Researcher: The target is the B domain-containing distal tail protein pb9, with this sequence: MSGAFPTTDFNALNLKNNQKTLVSTTDSGKTFRRQIDGQRWSFTVSCPLKTRSNFAPIMAFIVKQRSQKENFTITFPLDALGSETGTVKVNGAHSAGDTTITVDGHAGDTAGSFKAGDLIKFSGHSKVYMIVADVTPSSNASTLTIEPPLTTALSDNETLTYDSIPFTVHLQTDLQEFETNANDKDGNLLFSYEFDVIESI

The starting design is an 80-residue minibinder: HLSKAEKKKIYDKRLDELMAIFRRQLLEFLENHKKALKEFKKNHPGASLDGFNELWRRKFKKFMKDFMEYALGELEAILS

Folding the sequences together gives this model.
Amino acid sequence: MSGAFPTTDFNALNLKNNQKTLVSTTDSGKTFRRQIDGQRWSFTVSCPLKTRSNFAPIMAFIVKQRSQKENFTITFPLDALGSETGTVKVNGAHSAGDTTITVDGHAGDTAGSFKAGDLIKFSGHSKVYMIVADVTPSSNASTLTIEPPLTTALSDNETLTYDSIPFTVHLQTDLQEFETNANDKDGNLLFSYEFDVIESI
Amino acid sequence: HLSKAEKKKIYDKRLDELMAIFRRQLLEFLENHKKALKEFKKNHPGASLDGFNELWRRKFKKFMKDFMEYALGELEAILS
Repeated sequence: MSGAFPTTDFNALNLKNNQKTLVSTTDSGKTFRRQIDGQRWSFTVSCPLKTRSNFAPIMAFIVKQRSQKENFTITFPLDALGSETGTVKVNGAHSAGDTTITVDGHAGDTAGSFKAGDLIKFSGHSKVYMIVADVTPSSNASTLTIEPPLTTALSDNETLTYDSIPFTVHLQTDLQEFETNANDKDGNLLFSYEFDVIESI
Repeated sequence: HLSKAEKKKIYDKRLDELMAIFRRQLLEFLENHKKALKEFKKNHPGASLDGFNELWRRKFKKFMKDFMEYALGELEAILS
């Protein structure tokens, strides 16, 4: 593990749900689909124009990742859509493969506590999940519907992370884009970079 | 024959050296660009910078590619 990506000042573009699906067709023409491999999130890290001093730490980090080929964490830069502020915890044990998770500890029963598209993570493992239906708690409790299905069983009282989501990733390709574009007001070149990451599972 | 810990120590030292080289070479690149921009504006007053900027974008891509290949070669050899 090579640690955390050194900044959150970037855009995460094209968040993708990567699943391998086996497709087969029976003699009757019916199509079967099943997931053959674990689901992984991927996205493009796109950093706006940087001065030399802000660019060099990124270059050092990328050189390290490419030579050591290790996993690292990167905090997703977008705010959650939902309004939740409570210490939300898993309510009851859950099995791998479950698509609904019961939770409690909501700060209130506010509609849109979580919204479809929000990312979450459980304290017991590194996998990131997406909320796929809006949530309105009742008696400070709710049932979350998630994608993908749980890859790992959950224990009772695992804490939910629902903002500043740390993805555990690796560089998806050996190709990273580095650009110069414009000058700042003093004539200094500005730099940008772009590269793809995929969740390490 | 080197242990994992010995290889890591050599790697960390070499990475620091490579990043010092990068910072120096990037500074030289920036100085060359600044001189070229000043001369271009002097010799072509009022001209568009589009061709100049495209040239320097290509120069930067080559600089980054060449340094990345060099640094990875050095570091991967230590880890092999």

Where do they meet?

Modeller: All structures and binding outcomes here are computed predictions, not measurements. The binder's two helices cover a hydrophobic patch formed by the target's helical residues F55, A56, M59, A60 and V63 and its strand residues F178 and F191. Binder M19 and F22, in helix 1, and F60, M64 and M68, in helix 2, rest on this patch. Target S67 and Q68 lie toward one end of the site, and R52 and the loop residue L189 toward the other.

Researcher: Call the best design so far the template. What happens in round one, with L to M at position 37 and M to Q at position 64?

Modeller: Predicted binding is about the same, so the template stays. In helix 1, M37 reaches target G187, where leucine has no steady partner. Q64 gives up methionine's packing against target F55 and M59, but keeps F178, hydrogen bonds to its backbone and touches E177. The gains may offset the losses.

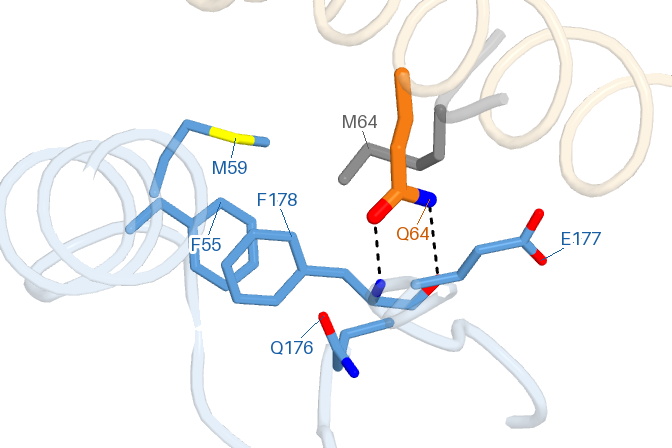
M to Q at position 64, with the old side chain gray, the new one orange and target residues, including F55, M59 and F178, blue. Dashes in these pictures mark polar contacts in a single prediction; the text follows the consensus of the predictions, so the two can differ.

Researcher: What about F to V at position 22 with M to D at position 68?

Modeller: That is a far poorer predicted binder, and it cannot be placed reliably on the target. In the template, F22 covers target F55, A56 and M59, while M68 lies against target M59, V63, R66 and F178. Valine probably leaves a cavity, and aspartate would bring a charge into largely nonpolar surroundings, though their effects cannot be separated.

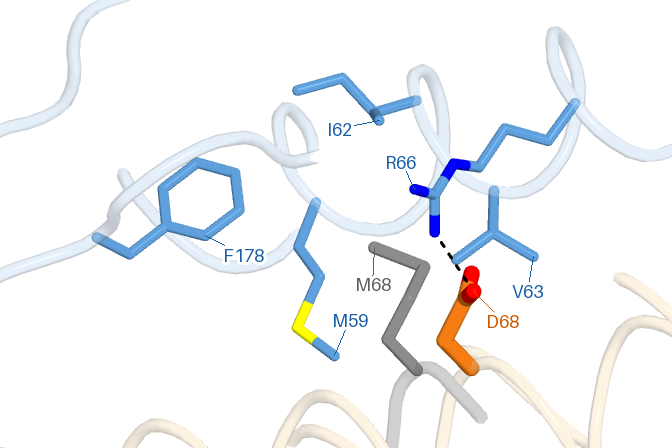
M to D at position 68, near target M59, V63, R66 and F178.

Researcher: And F to T at position 60?

Modeller: Predicted stability hardly moves, and the template keeps phenylalanine. Its ring spans target F55, F178, T180 and F191, whereas the smaller threonine reaches only T180 and F191. Binder M64 also loses target M59, but binder K61 gains a salt bridge to target E177, which may compensate.

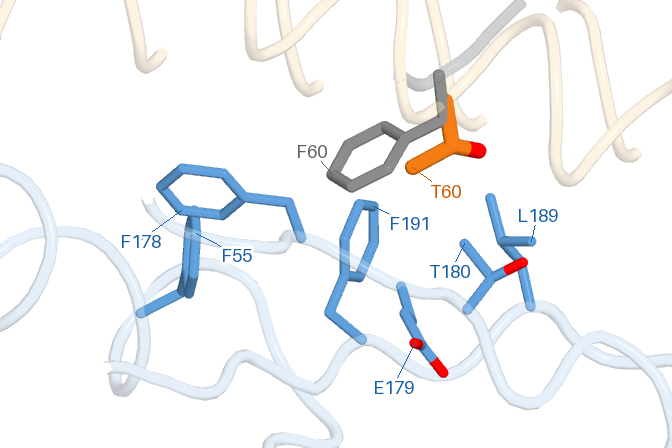
F to T at position 60, with target F55, F178, T180 and F191.

Researcher: Round four pairs L to D at position 15 with H to S at position 33. How does it fare?

Modeller: The pair is predicted to destabilize the complex severely, and neither substitution is kept. No dependable bound arrangement emerges. In the template's first helix, L15 grazes target V63 and K64, and H33 leans on target L189. Aspartate may be costly beside the hydrophobic patch, and serine may be too short to reach the loop. Either or both could be responsible.

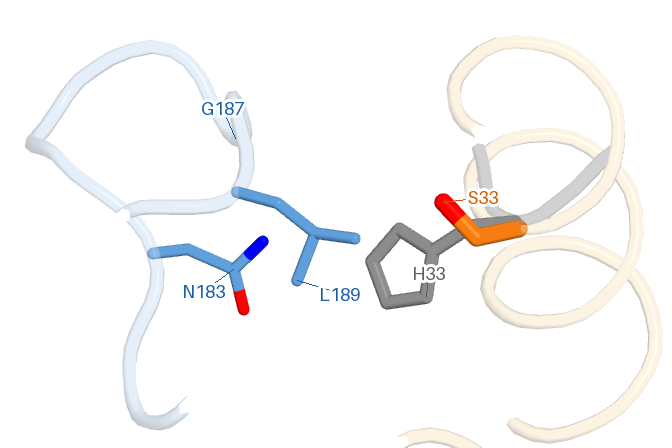
H to S at position 33, overlaid on the template's pose, near target N183, G187 and L189.

Researcher: What does D to A at position 16 do?

Modeller: It makes neither a better nor a poorer predicted binder, so D16 stays. Neither side chain at this helix 1 position has a lasting contact with the target, which probably explains why removing the charge matters so little.

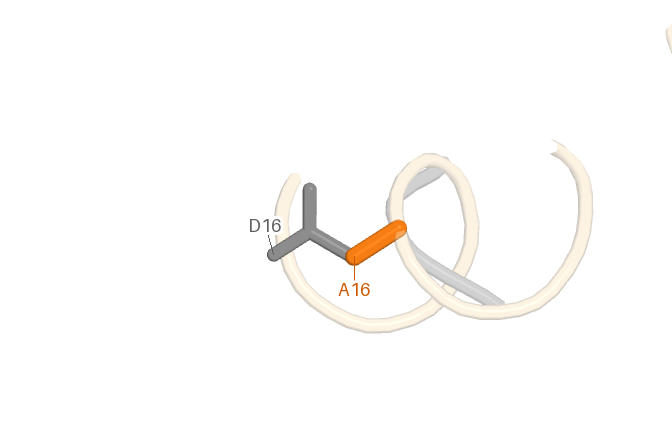
D to A at position 16, with no target residue close enough to be drawn.

Researcher: And Y to H at position 11?

Modeller: The modelled complex is about as stable as before, and tyrosine remains. Y11, in helix 1, hydrogen bonds to target S67 and lies against S67 and Q68. Histidine hydrogen bonds to both but packs against Q68 alone. Nearby, binder D12 bonds to target Q68 and binder L15 settles onto target V63, while binder K8 comes close to the like charge of target K64. Either polar ring seems to suit this edge.

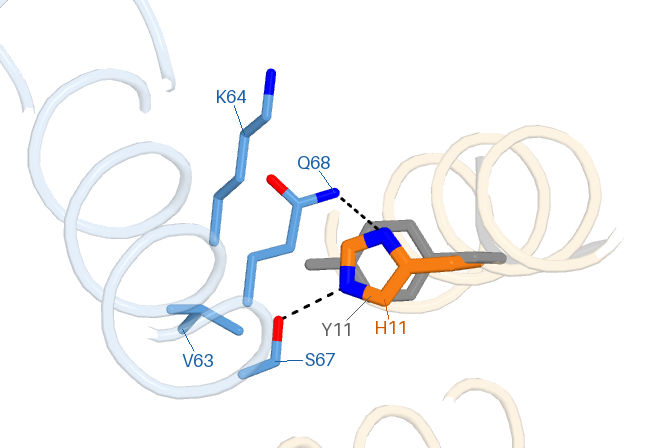
Y to H at position 11, beside target K64, S67 and Q68.

Researcher: How about L to Q at position 79?

Modeller: Predicted binding is essentially level, and the template is unchanged. At the end of helix 2, leucine and glutamine both only brush target S67 and Q68, so there appears to be little at stake.

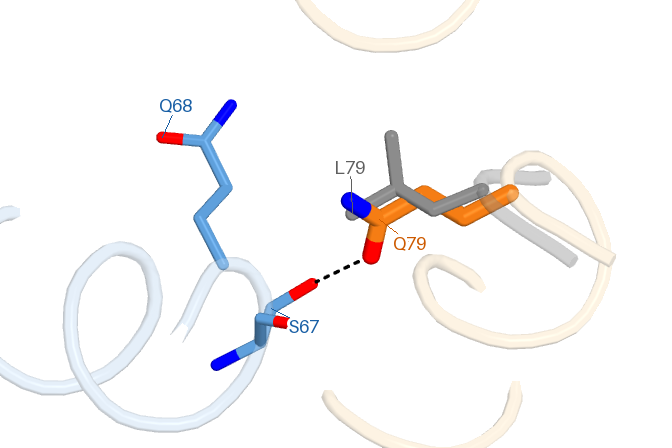
L to Q at position 79, near target S67 and Q68.

Researcher: Round eight combines K to Q at position 8 with L to H at position 15. What is the result?

Modeller: This is a better predicted binder, and it becomes the template. In helix 1, Q8 hydrogen bonds to target Q68, where lysine has no steady contact. H15 exchanges leucine's glancing contacts for packing against target A60 and a hydrogen bond to its backbone. Neutral polar side chains plausibly suit this rim, and removing lysine may ease repulsion from target K64. Neither substitution can take the credit alone.

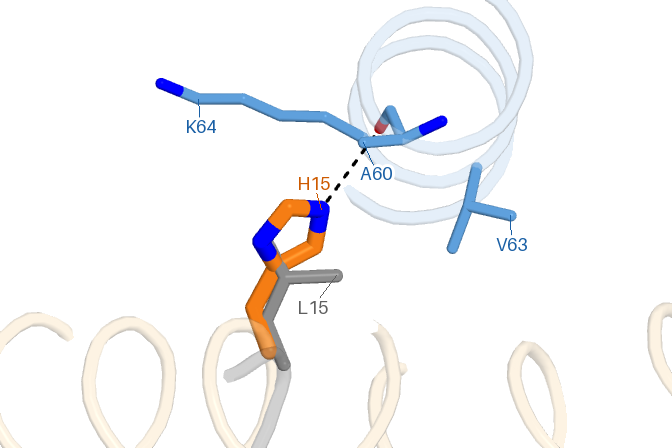
L to H at position 15, with target A60, V63 and K64.

Researcher: What follows from H to Y at position 33?

Modeller: It is predicted to stabilize the complex, and it joins Q8 and H15 in the template. Histidine touches only target L189, while tyrosine keeps that contact and extends to target A182. The larger ring probably helps by covering more of the nonpolar surface of the loop.

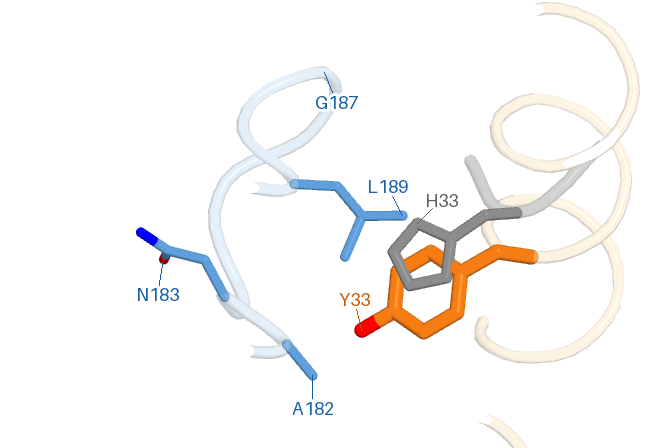
H to Y at position 33, beside target A182, N183, G187 and L189.

Researcher: And L to Y at position 26?

Modeller: That gives a poorer predicted binder, so it is dropped. L26, in helix 1, sits against target R52 and F191, and tyrosine trades them for target F55. Binder F29 and Y33 gain target F191, and Y33 bonds to the backbone of target L189. However, binder F22, L30 and F60 lose target A56, L189 and F55, respectively. The bulky ring seems to disturb its neighbours' fit.

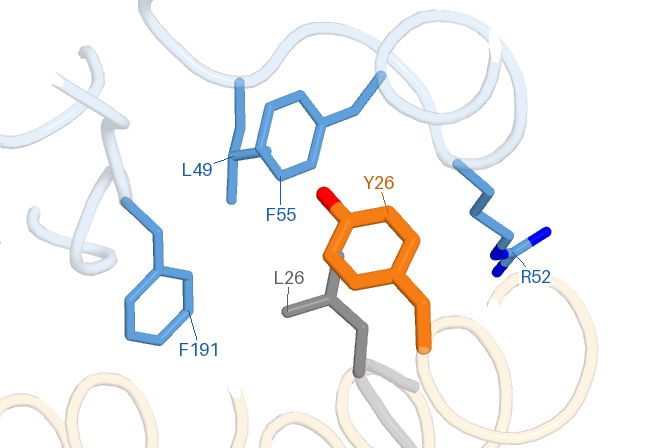
L to Y at position 26, among target L49, R52, F55 and F191.

Researcher: How does M to W at position 68 compare?

Modeller: Tryptophan is predicted to destabilize the complex, and methionine stays. The ring keeps target M59, V63 and R66, adds I62 and Q176, and hydrogen bonds to the backbone of D174. It loses target F178, though, and binder M19 loses target V63. Flexible methionine may fit between the target's helix and strand more comfortably than a large, rigid ring.

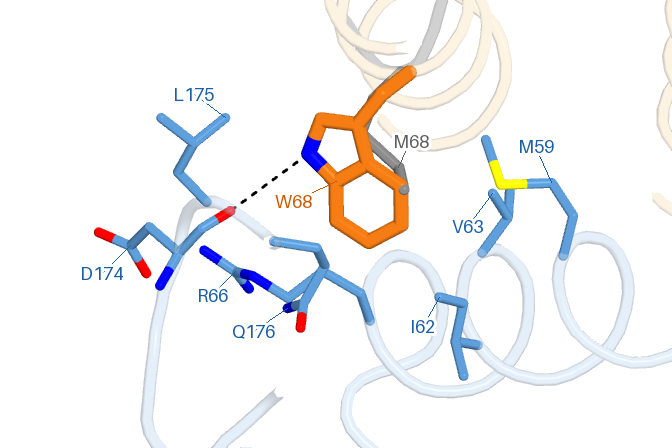
M to W at position 68, with target M59, I62, V63, R66, D174 and Q176.

Researcher: Round twelve has Y to T at position 11 and F to Q at position 60. What happens?

Modeller: The result is a much poorer predicted binder with no trustworthy placement, so the template stands. The pair removes Y11's ring from target S67 and Q68, and F60's ring from target F55 and the strand surface around F178 and F191. Each position tolerates a different single substitution in the starting design, so the cause could be these particular side chains or the weakening of both places at once.

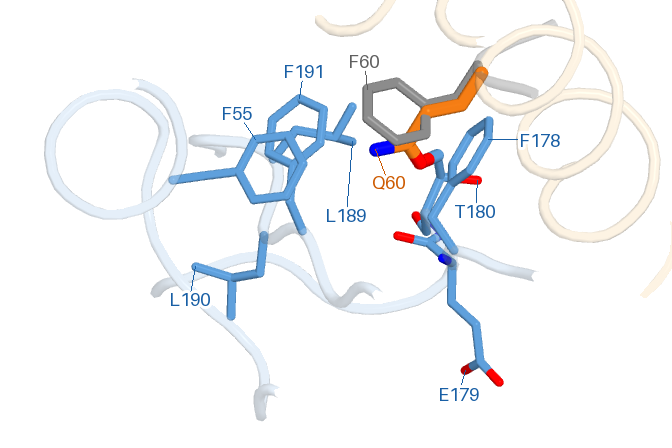
F to Q at position 60, near target F55, F178, E179, T180 and F191.

Researcher: What about L to D at position 26?

Modeller: Aspartate makes a poorer predicted binder and is not carried forward. It forms a salt bridge and a backbone hydrogen bond with target R52 and touches target F55, but leucine's packing against R52 and F191 disappears. Other contacts shift both ways: binder F29 gains target F191, for example, while binder L30 loses target L189. The salt bridge probably does not repay the cost of taking a carboxylate out of water beside aromatic rings.

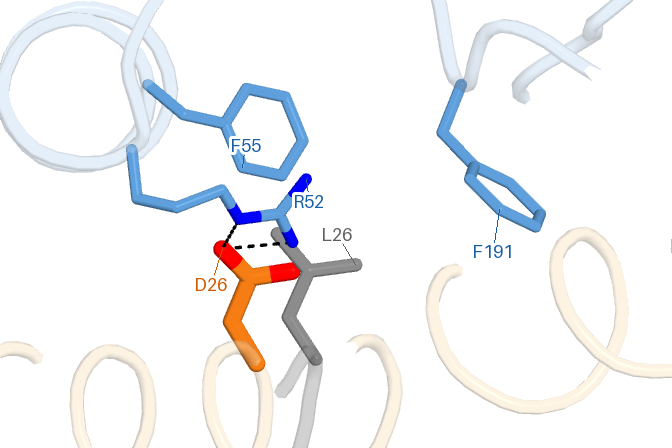
L to D at position 26, beside target R52, F55 and F191.

Researcher: And L to F at position 26?

Modeller: This substitution is predicted to destabilize the complex, so leucine remains. Phenylalanine keeps target R52 and F191 and adds F55, so the contacts do not explain the result. Taken with tyrosine and aspartate, it suggests a preference for a medium-sized aliphatic side chain.

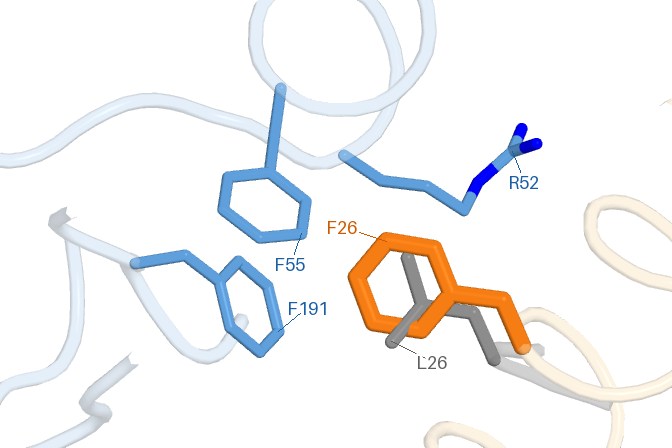
L to F at position 26, with target R52, F55 and F191.

Researcher: What does L to E at position 30 do?

Modeller: It yields a better predicted binder, which becomes the template. Leucine at this helix 1 position simply rests on target L189. Glutamate preserves that packing, hydrogen bonds to the L189 backbone and forms a salt bridge with target R52. Binder H15 also gains target K64. A helical turn beyond position 26, this longer acid can plausibly reach the arginine without giving up hydrophobic packing.

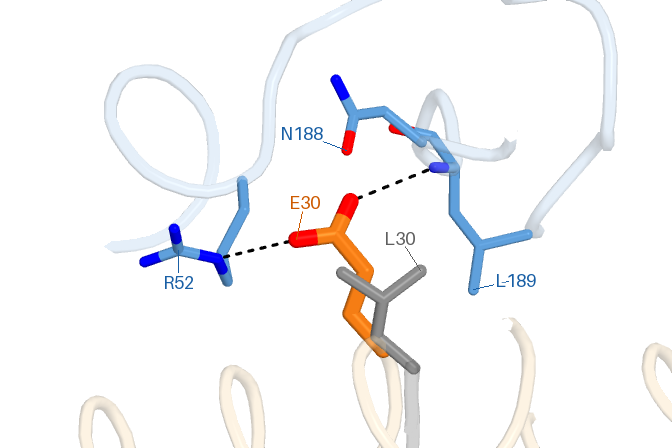
L to E at position 30, near target R52, N188 and L189.

Researcher: Which design ranks highest overall?

Modeller: The one carrying K to Q at position 8, L to H at position 15, L to E at position 30 and H to Y at position 33. It is a far better predicted binder than the start, with a confidently modelled interface.

Its sequence is: HLSKAEKQKIYDKRHDELMAIFRRQLLEFEENYKKALKEFKKNHPGASLDGFNELWRRKFKKFMKDFMEYALGELEAILS

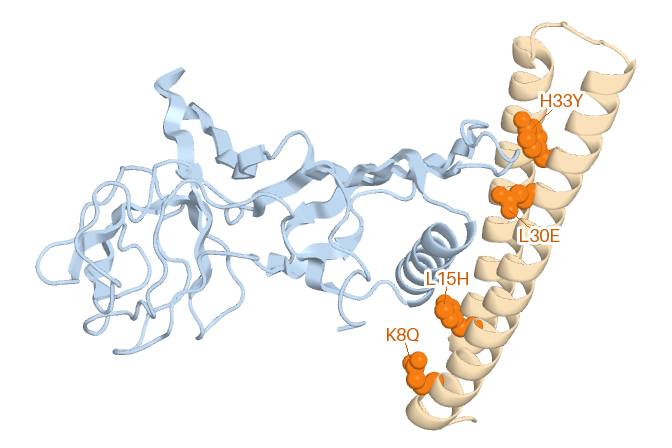
The whole final complex, with the target pale blue, the binder pale orange and side chains that differ from the start as orange spheres.

Researcher: So what does this target want from a binder?

Modeller: The predictions favor a hydrophobic centre, with binder M19, F22, L26, F60, M64 and M68 covering the patch around target F55, M59, V63, F178 and F191. Fit seems to matter more than bulk: leucine is preferred at position 26 and methionine at 68, although threonine at 60 and glutamine at 64 can be tolerated.

At the edges, they favor specific partners. Neutral hydrogen-bonding side chains at binder positions 8, 11 and 15 meet target Q68, S67 and the A60 backbone. At the other end, glutamate at 30 pairs with target R52, and tyrosine at 33 covers target A182 and L189. The substitutions at binder positions 16 and 79 make little difference.

They argue against aromatic rings or aspartate at position 26, tryptophan at 68, and paired substitutions that strip an interface ring while putting a polar or charged group in place of a hydrophobic one.